Our target was a diatom protein, from the Bacillariophycidae, containing a peptidase S9 prolyl oligopeptidase catalytic domain: MVALQAPVSDREGAMQQEGYTENIASAEKMVQDGKGQEMVPRSYFWAPITAKRFVDLFSIGGVDDYFSSDYTDDELAQRLQHVGTHPNLHTALVAFSGSDEYIPSHVDRKLLSKRLVDAMNTLCIKDGNNSKNVAELLYLESGNHNLSKGPTDAKIFVDRISEILNQIN

Our starting point was this 69-residue minibinder: MIKKEKVGDITRYYYIDEDGKLALEIYNDSEELANELKELLELAKEKNADLEIVSSFKPGIKLRARYRR

Predicted complex (target, then binder):
Amino acid sequence: MVALQAPVSDREGAMQQEGYTENIASAEKMVQDGKGQEMVPRSYFWAPITAKRFVDLFSIGGVDDYFSSDYTDDELAQRLQHVGTHPNLHTALVAFSGSDEYIPSHVDRKLLSKRLVDAMNTLCIKDGNNSKNVAELLYLESGNHNLSKGPTDAKIFVDRISEILNQIN
Amino acid sequence: MIKKEKVGDITRYYYIDEDGKLALEIYNDSEELANELKELLELAKEKNADLEIVSSFKPGIKLRARYRR
């Protein structure tokens, strides 16, 4: 099984920060100039990161931008539908933090969490050998990003994983 | 075997497995949570099941147990 712990859009979060447009344009130019494996300035990100990796995460339509709320349902399905096709994947648990400090305030969190799970399950309906949805939503309404805010949020998360593991024979 | 370090105002707990791989990493002040997550690694091993907990590039919870037999 896999658990997605507090999935958030790195791009939508970054777009709220001052300097995003300049930083992404600079990183895109580095990739165009064949410098994709060089590090961007350290002010761009809290950890060392290459220009290519920065573009993949933070550009609109970037190849690692999986959780952005401004995609259509078809765009989300295109990015996430492979989850339902993985052989021997019993469950993909989407542990969505409803009070995540990294999600912009304009995002409808319950709707986004459902849209992500539905996107991951797109091909489960089309595969006649897989009649069961692979992605499951665990919505933690009070959950912050690292599940430190409430005394029960982390326990609920751990307990659900334990229950799923006990179902796998 | 769980190790800890301060990263700014947050405690990082982590566990390096017997193969020298980072099997568990959390950015949370709860040693109890770190121990519970390590017990999930043992349960996954007992069930002969692969378990991976993936988070974004923000400080969160990461766990990897890959068992193939």
């Amino acid at each position: 099984m896999v658990a997605l712990q507090a999935p958030v859009s790195d791009r939508e979060g970054a777009m709220q920060q001052e300097g995003y447009t300049e930083n992404i344009a600079s990183a895109e130019k580095m990739v165009q100039d064949g410098k994709g494996q060089e590090m961007v300035p350290r002010s761009y990100f809290w950890a060392p990161i290459t220009a290519k990796r920065f573009v993949d995460l933070f550009s609109i339509g970037g190849v690692d931008d999986y959780f952005s709320s401004d995609y259509t349902d078809d765009e989300l399905a295109q990015r996430l539908q492979h989850v339902g096709t993985h052989p021997n994947l019993h469950t993909a648990l989407v542990a969505f933090s409803g009070s995540d400090e990294y999600i912009p305030s304009h995002v409808d969190r319950k709707l986004l969490s459902k849209r992500l799970v539905d996107a991951m399950n797109t091909l489960c309906i089309k595969d006649g050998n897989n009649s069961k949805n692979v992605a499951e939503l665990l919505y933690l309404e009070s959950g912050n990003h690292n599940l430190s805010k409430g005394p029960t949020d982390a326990k609920i998360f751990v307990d659900r994983i334990s229950e799923i593991l006990n179902q796998i024979n | 075997m769980i190790k800890k370090e301060k990263v700014g105002d947050i405690t990082r707990y982590y566990y390096i497995d017997e193969d020298g791989k980072l099997a568990l990493e959390i950015y949370n002040d709860s040693e109890e949570l770190a121990n519970e997550l390590k017990e999930l690694l043992e349960l996954a091993k007992e069930k002969n099941a692969d378990l991976e907990i993936v988070s974004s590039f923000k400080p969160g919870i990461k766990l990897r147990a890959r068992y193939r037999r």

Let us begin with the site. The binder's fourth strand paired with the target's N-terminal strand, Met1 to Gln5, while its first helix lay against the target's C-terminal helix, Ala154 to Asn166. The loop after that fourth strand reached toward target Trp46, Tyr102 and His145. All the structures and effects you will meet came from computational prediction, and real binding may differ. Each mutant was compared with the best design so far, which I will call the reference.

We started with A65V, on the binder's fifth strand, where alanine had no lasting contact with the target. The replacement was predicted to be harmless but no improvement, so the starting design remained the reference. Valine did not engage the target either, which probably explains the indifference, although a few contacts changed elsewhere.

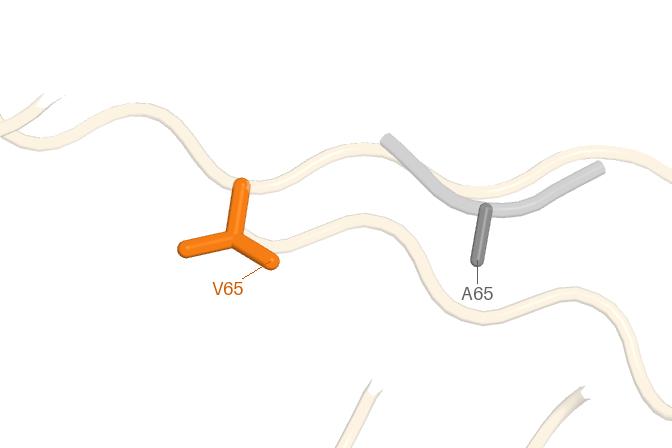
A65V, with the old binder laid onto the new pose, the old side chain gray and the new one orange; target residues, blue in other close-ups, are too distant to appear. Here and below, any dashes link polar atoms that lie close in one sampled model; some don't hold up in repeat predictions, and the text doesn't count them.

Next came S56V, in the binder's loop, where serine hydrogen-bonded to target His145. Predicted affinity decreased. Valine only grazed that histidine and the target's N-terminal stretch, and the binder shifted. A branched hydrocarbon presumably could not stand in for a small hydrogen-bonding group.

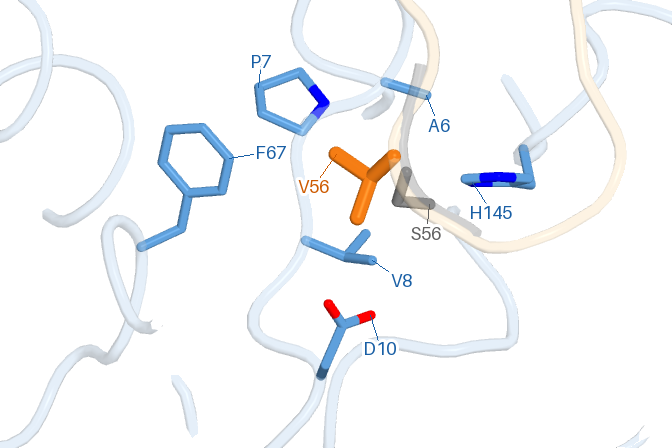
S56V beside target Ala6, Pro7, Val8, Asp10 and His145.

Now consider L40W, on the binder's helix, where leucine rested against target Val158, Ile161 and Ser162. This mutant was predicted to bind far more weakly, and it could not be placed reliably on the target. The likely trouble was size, since an indole needs much more room between two helices than leucine does.

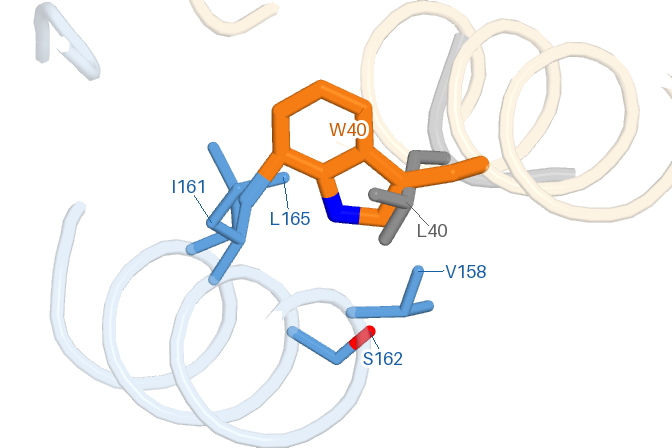
L40W with target Val158, Ile161, Ser162 and Leu165.

S55K changed a serine that sat against target Gln5, at the end of the binder's pairing strand. It was predicted to be harmful. Lysine kept that contact and hydrogen-bonded to target Asn146, but the pose moved, and binder Tyr27 and Asn28 lost their bonds to the same asparagine. The longer side chain may have displaced them.

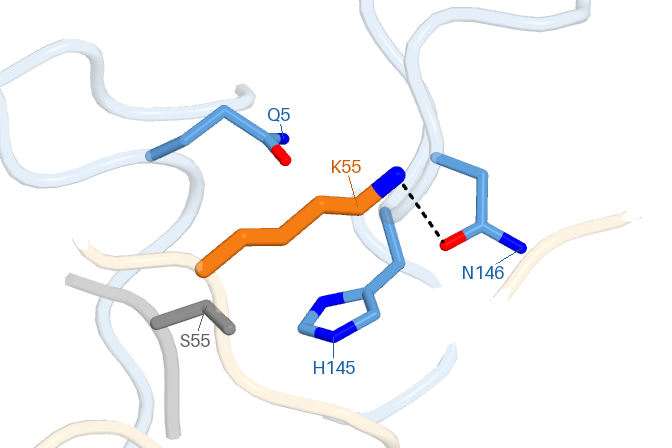
S55K near target Gln5, His145 and Asn146.

On the binder's third strand, Y27T replaced a tyrosine whose backbone hydrogen-bonded to target Asn146. Predicted affinity was about the same, and the reference stood. Threonine hardly reached Asn146, but binder Asn28 picked up a bond to the backbone of target Leu147, perhaps offsetting the loss.

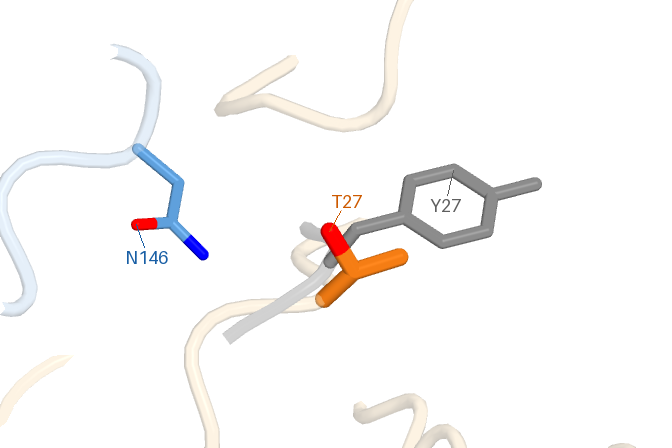
Y27T next to target Asn146.

Back on the pairing strand, L51I altered a leucine that touched target Met1, Ile161 and Leu165. The replacement was predicted to be harmless, though it was not kept. Isoleucine retained only the Met1 contact, suggesting that this position's reach to the target helix was dispensable.

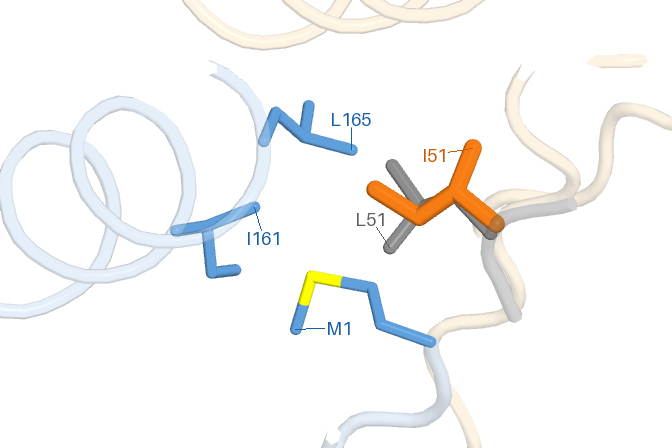
L51I with target Met1, Ile161 and Leu165.

L33A shortened a leucine early in the binder's helix that leaned on target Ala154. Here predicted affinity fell. Alanine made no stable contact, and binder Tyr27 and Asn28 lost their bonds to target Asn146. Leucine may therefore have supported this corner of the binder as well as touching the target.

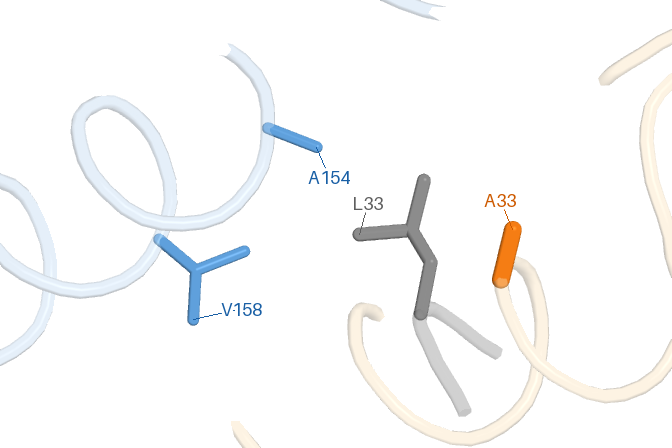
L33A opposite target Ala154 and Val158.

What about E52H? Binder Glu52 paired through its backbone with target Met1 and Ala3. The mutant was predicted to bind about as tightly as the reference, which stayed in place. Histidine made the same bonds, as you might expect when the pairing uses main-chain atoms.

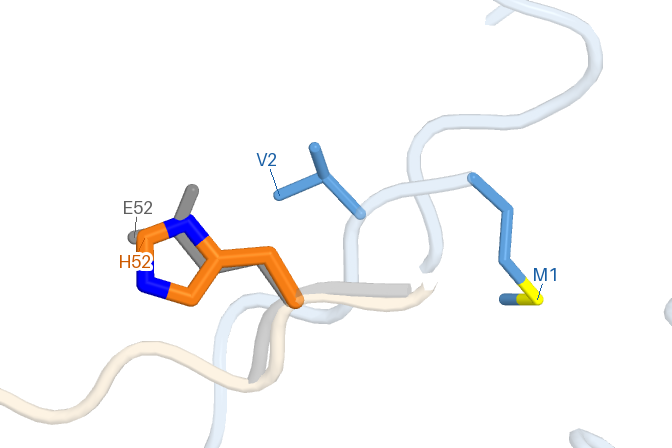
E52H alongside target Met1 and Val2.

F57W and I61E came together in the binder's loop. Phe57 had touched target Phe45, Arg53 and Leu57, with its backbone bonded to target Trp46, while binder Ile61 had both packed against target Gln5 and bonded to it through the backbone. The pair was predicted to be harmful. In a shifted pose, tryptophan lay against target Trp46, glutamate only brushed target Arg53, and binder Lys58 left target Tyr102 and His145. Either the added bulk or the new charge could have unsettled the loop.

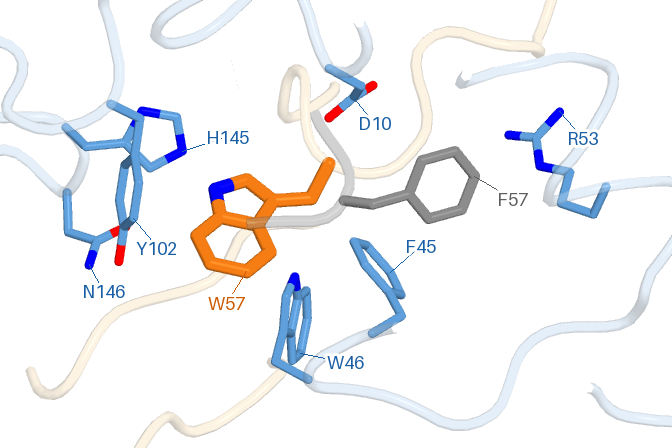
F57W among target residues including Phe45, Trp46, Arg53 and Tyr102.

Another mutant combined L40Y, at the leucine facing target Val158, Ile161 and Ser162, with I61Q, at the isoleucine on target Gln5. Predicted affinity decreased sharply, and no dependable arrangement of the complex emerged. Given L40W, I suspect the aromatic ring at binder position 40, but the glutamine may have contributed.

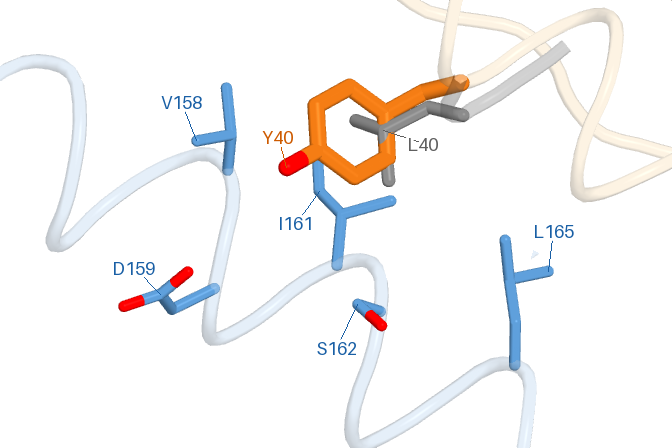
L40Y with target Val158, Asp159, Ile161, Ser162 and Leu165.

I53K took us to the middle of the pairing strand, where isoleucine touched Ala3 and Gln5 on the target's strand and Phe157 and Ile161 on its helix. This replacement was predicted to be very harmful. The binder's placement became uncertain, plausibly because burying a charge in such a hydrophobic spot is costly.

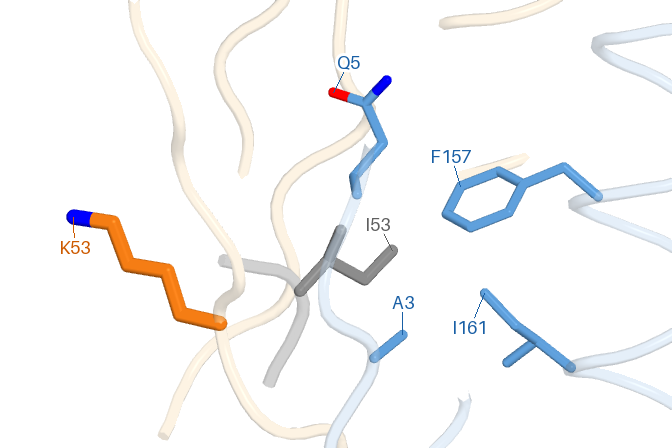
I53K laid onto the earlier design's pose, with target Ala3, Gln5, Phe157 and Ile161.

Along the same strand, E52I and S55H changed the glutamate paired with target Met1 and Ala3 and the serine against target Gln5. The mutant was predicted to bind much more weakly. Both new residues kept those contacts, but the backbones of binder Tyr27 and Ile61 lost their bonds to target Asn146 and Gln5, respectively. Crowding at position 55 would fit with S55K, though the contacts hardly explain so large a drop, and neither replacement was tested alone.

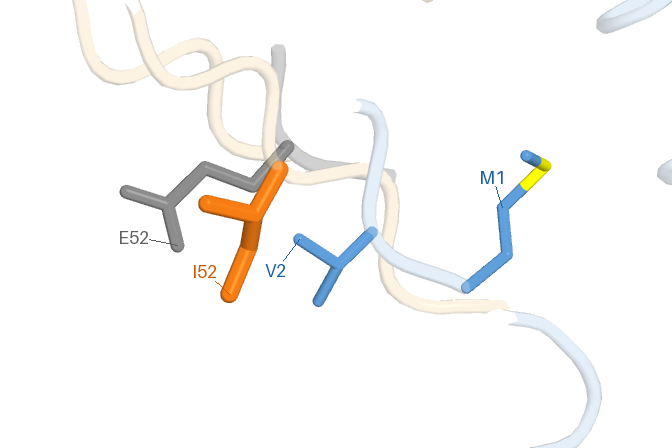
E52I beside target Met1 and Val2.

Then came I53Q with V54M. Binder Ile53 had bridged the target's strand and helix, while binder Val54 had paired with the backbone of target Ala3 and Gln5. Predicted affinity went down. Methionine preserved the pairing and touched target Leu4; glutamine hydrogen-bonded to target Gln5 but no longer packed against target Ala3, Phe157 or Ile161. The lost hydrophobic packing probably outweighed the additions.

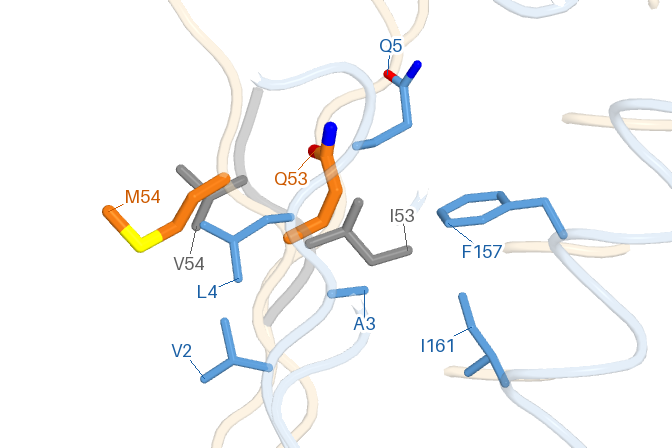
I53Q and V54M with target Val2 through Gln5, Phe157 and Ile161.

K47R and V54D changed a lysine at the end of the binder's helix, which lay against target Asn166, and that same valine paired with target Ala3 and Gln5. This mutant was predicted to bind more tightly, and it became the reference, carrying both replacements forward. Arginine hydrogen-bonded to the backbone of target Leu165, Asn166, Ile168 and Asn169, the backbones of binder Arg47 and Asn48 bonded to target Asn169, and aspartate maintained the strand pairing. Arginine's guanidinium group suits the free carbonyls at a helix end, which offers a plausible reason, although we cannot separate its effect from the aspartate's.

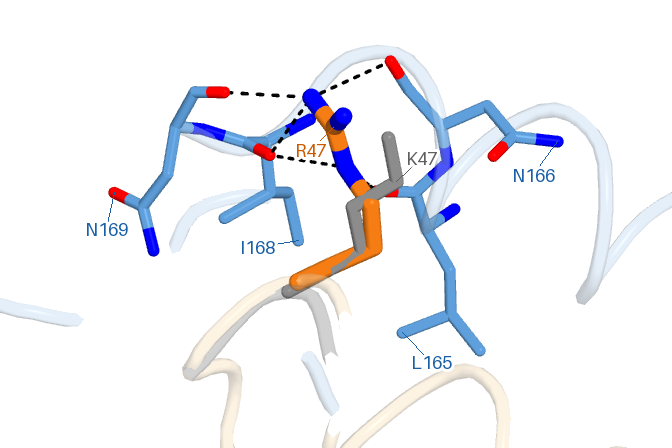
K47R with target Leu165, Asn166, Ile168 and Asn169.

On this new reference, L40A trimmed the leucine that met target Val158, Ile161 and Ser162. The replacement was predicted to be harmful. Alanine scarcely reached the target helix, and contacts gained elsewhere evidently did not compensate. Taken with the aromatic mutants, this suggested a space suited to a medium-sized hydrophobic side chain.

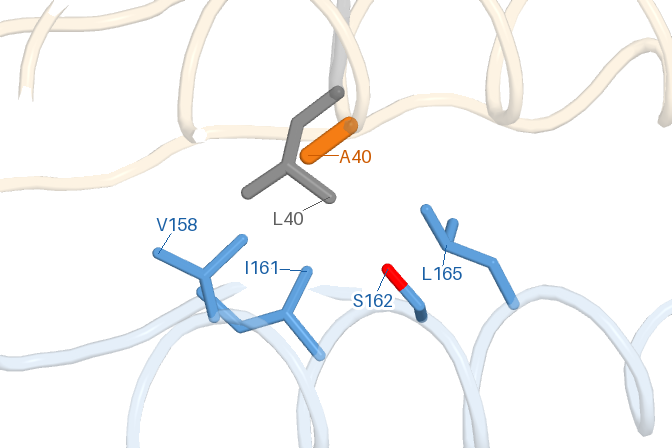
L40A facing target Val158, Ile161, Ser162 and Leu165.

L51Y and I53H put rings on the pairing strand, where leucine had touched target Met1, Ile161 and Leu165, and isoleucine had touched target Ala3, Gln5, Phe157 and Ile161. Weaker binding was predicted. Tyrosine lost Leu165, histidine bonded to Gln5 but lost Ala3 and Ile161, and the binder moved. The rings may have fitted poorly against the target helix, and position 53 had again become more polar.

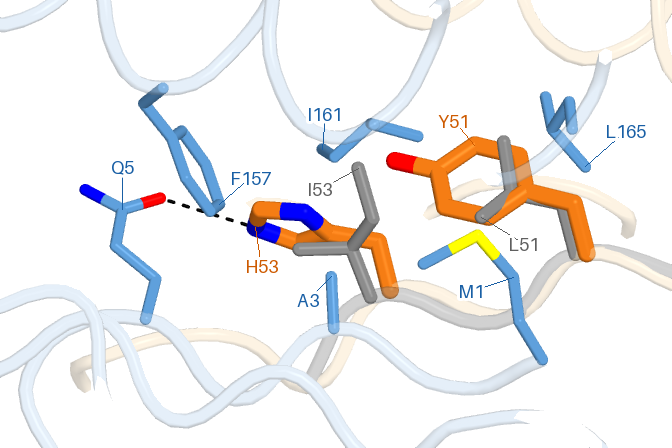
L51Y and I53H with target Met1, Ala3, Gln5, Phe157, Ile161 and Leu165.

F57Y added a hydroxyl to the binder's loop phenylalanine, which sat against target Phe45, Arg53 and Leu57. Predicted affinity was essentially unchanged, so the reference kept phenylalanine. Tyrosine preserved the packing and hydrogen-bonded to target Arg53 and, through its backbone, to target Trp46. Those bonds may merely have replaced bonds to water.

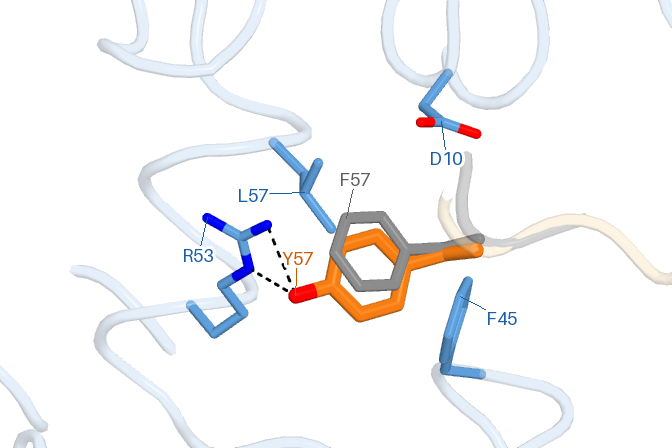
F57Y among target Asp10, Phe45, Arg53 and Leu57.

K62M replaced a lysine on the binder's fifth strand that had no persistent contact with the target. Predicted affinity increased, and this mutant became the reference. Methionine made no lasting contact either. Elsewhere, binder Ser56 gained hydrogen bonds involving target Gln5, Ala6 and His145, while binder Tyr27, Leu33 and Leu51 lost contacts with target Asn146, Ala154 and Leu165, respectively. The nearby loop may have settled differently, but the contacts give no direct explanation.

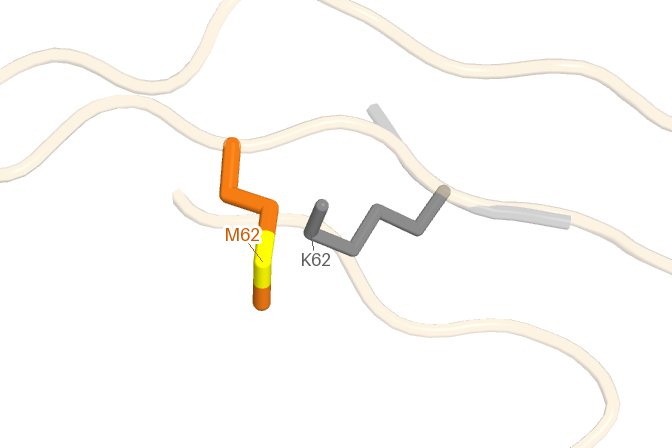
K62M, with the old binder laid onto the new pose and no target residue near enough to draw.

That left us with the best design overall, which carried K47R, V54D and K62M and was predicted to bind far more tightly than the start, through a confidently modelled interface: MIKKEKVGDITRYYYIDEDGKLALEIYNDSEELANELKELLELAKERNADLEIDSSFKPGIMLRARYRR

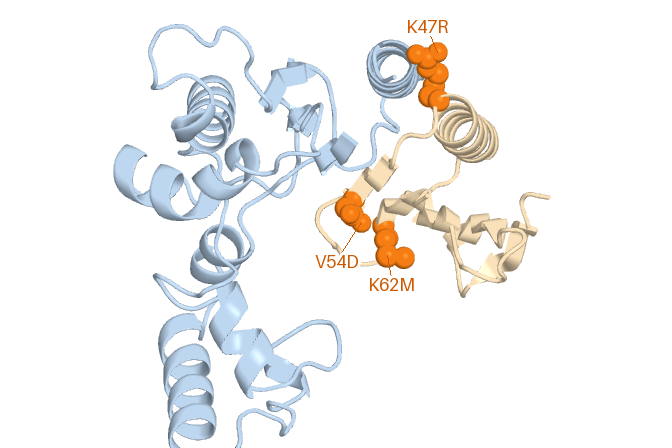
The whole final complex, with the target pale blue, the binder pale orange and the side chains that differ from the start as orange spheres.

So what did this target want? The predictions favored a binder strand whose backbone, at positions 50, 52 and 54, paired with target Met1, Ala3 and Gln5, with some freedom of side chain at 52 and 54. Beside it they favored aliphatic packing, with binder Leu40 against the target helix and binder Ile53 reaching target Phe157 and Ile161. Leucine or isoleucine served at binder position 51, and leucine did better than alanine at 33.

Around that core, they favored binder Arg47 at the target's C-terminus, in company with binder Asp54, along with small serines at 55 and 56, phenylalanine or tyrosine at 57 and, for unclear reasons, methionine at 62. They argued against either large rings or alanine at binder position 40, charged or polar side chains at 53, bulk at 55 and valine at 56. And wherever a new hydrogen bond came at the price of packing at position 53, the predictions preferred the design that kept the packing.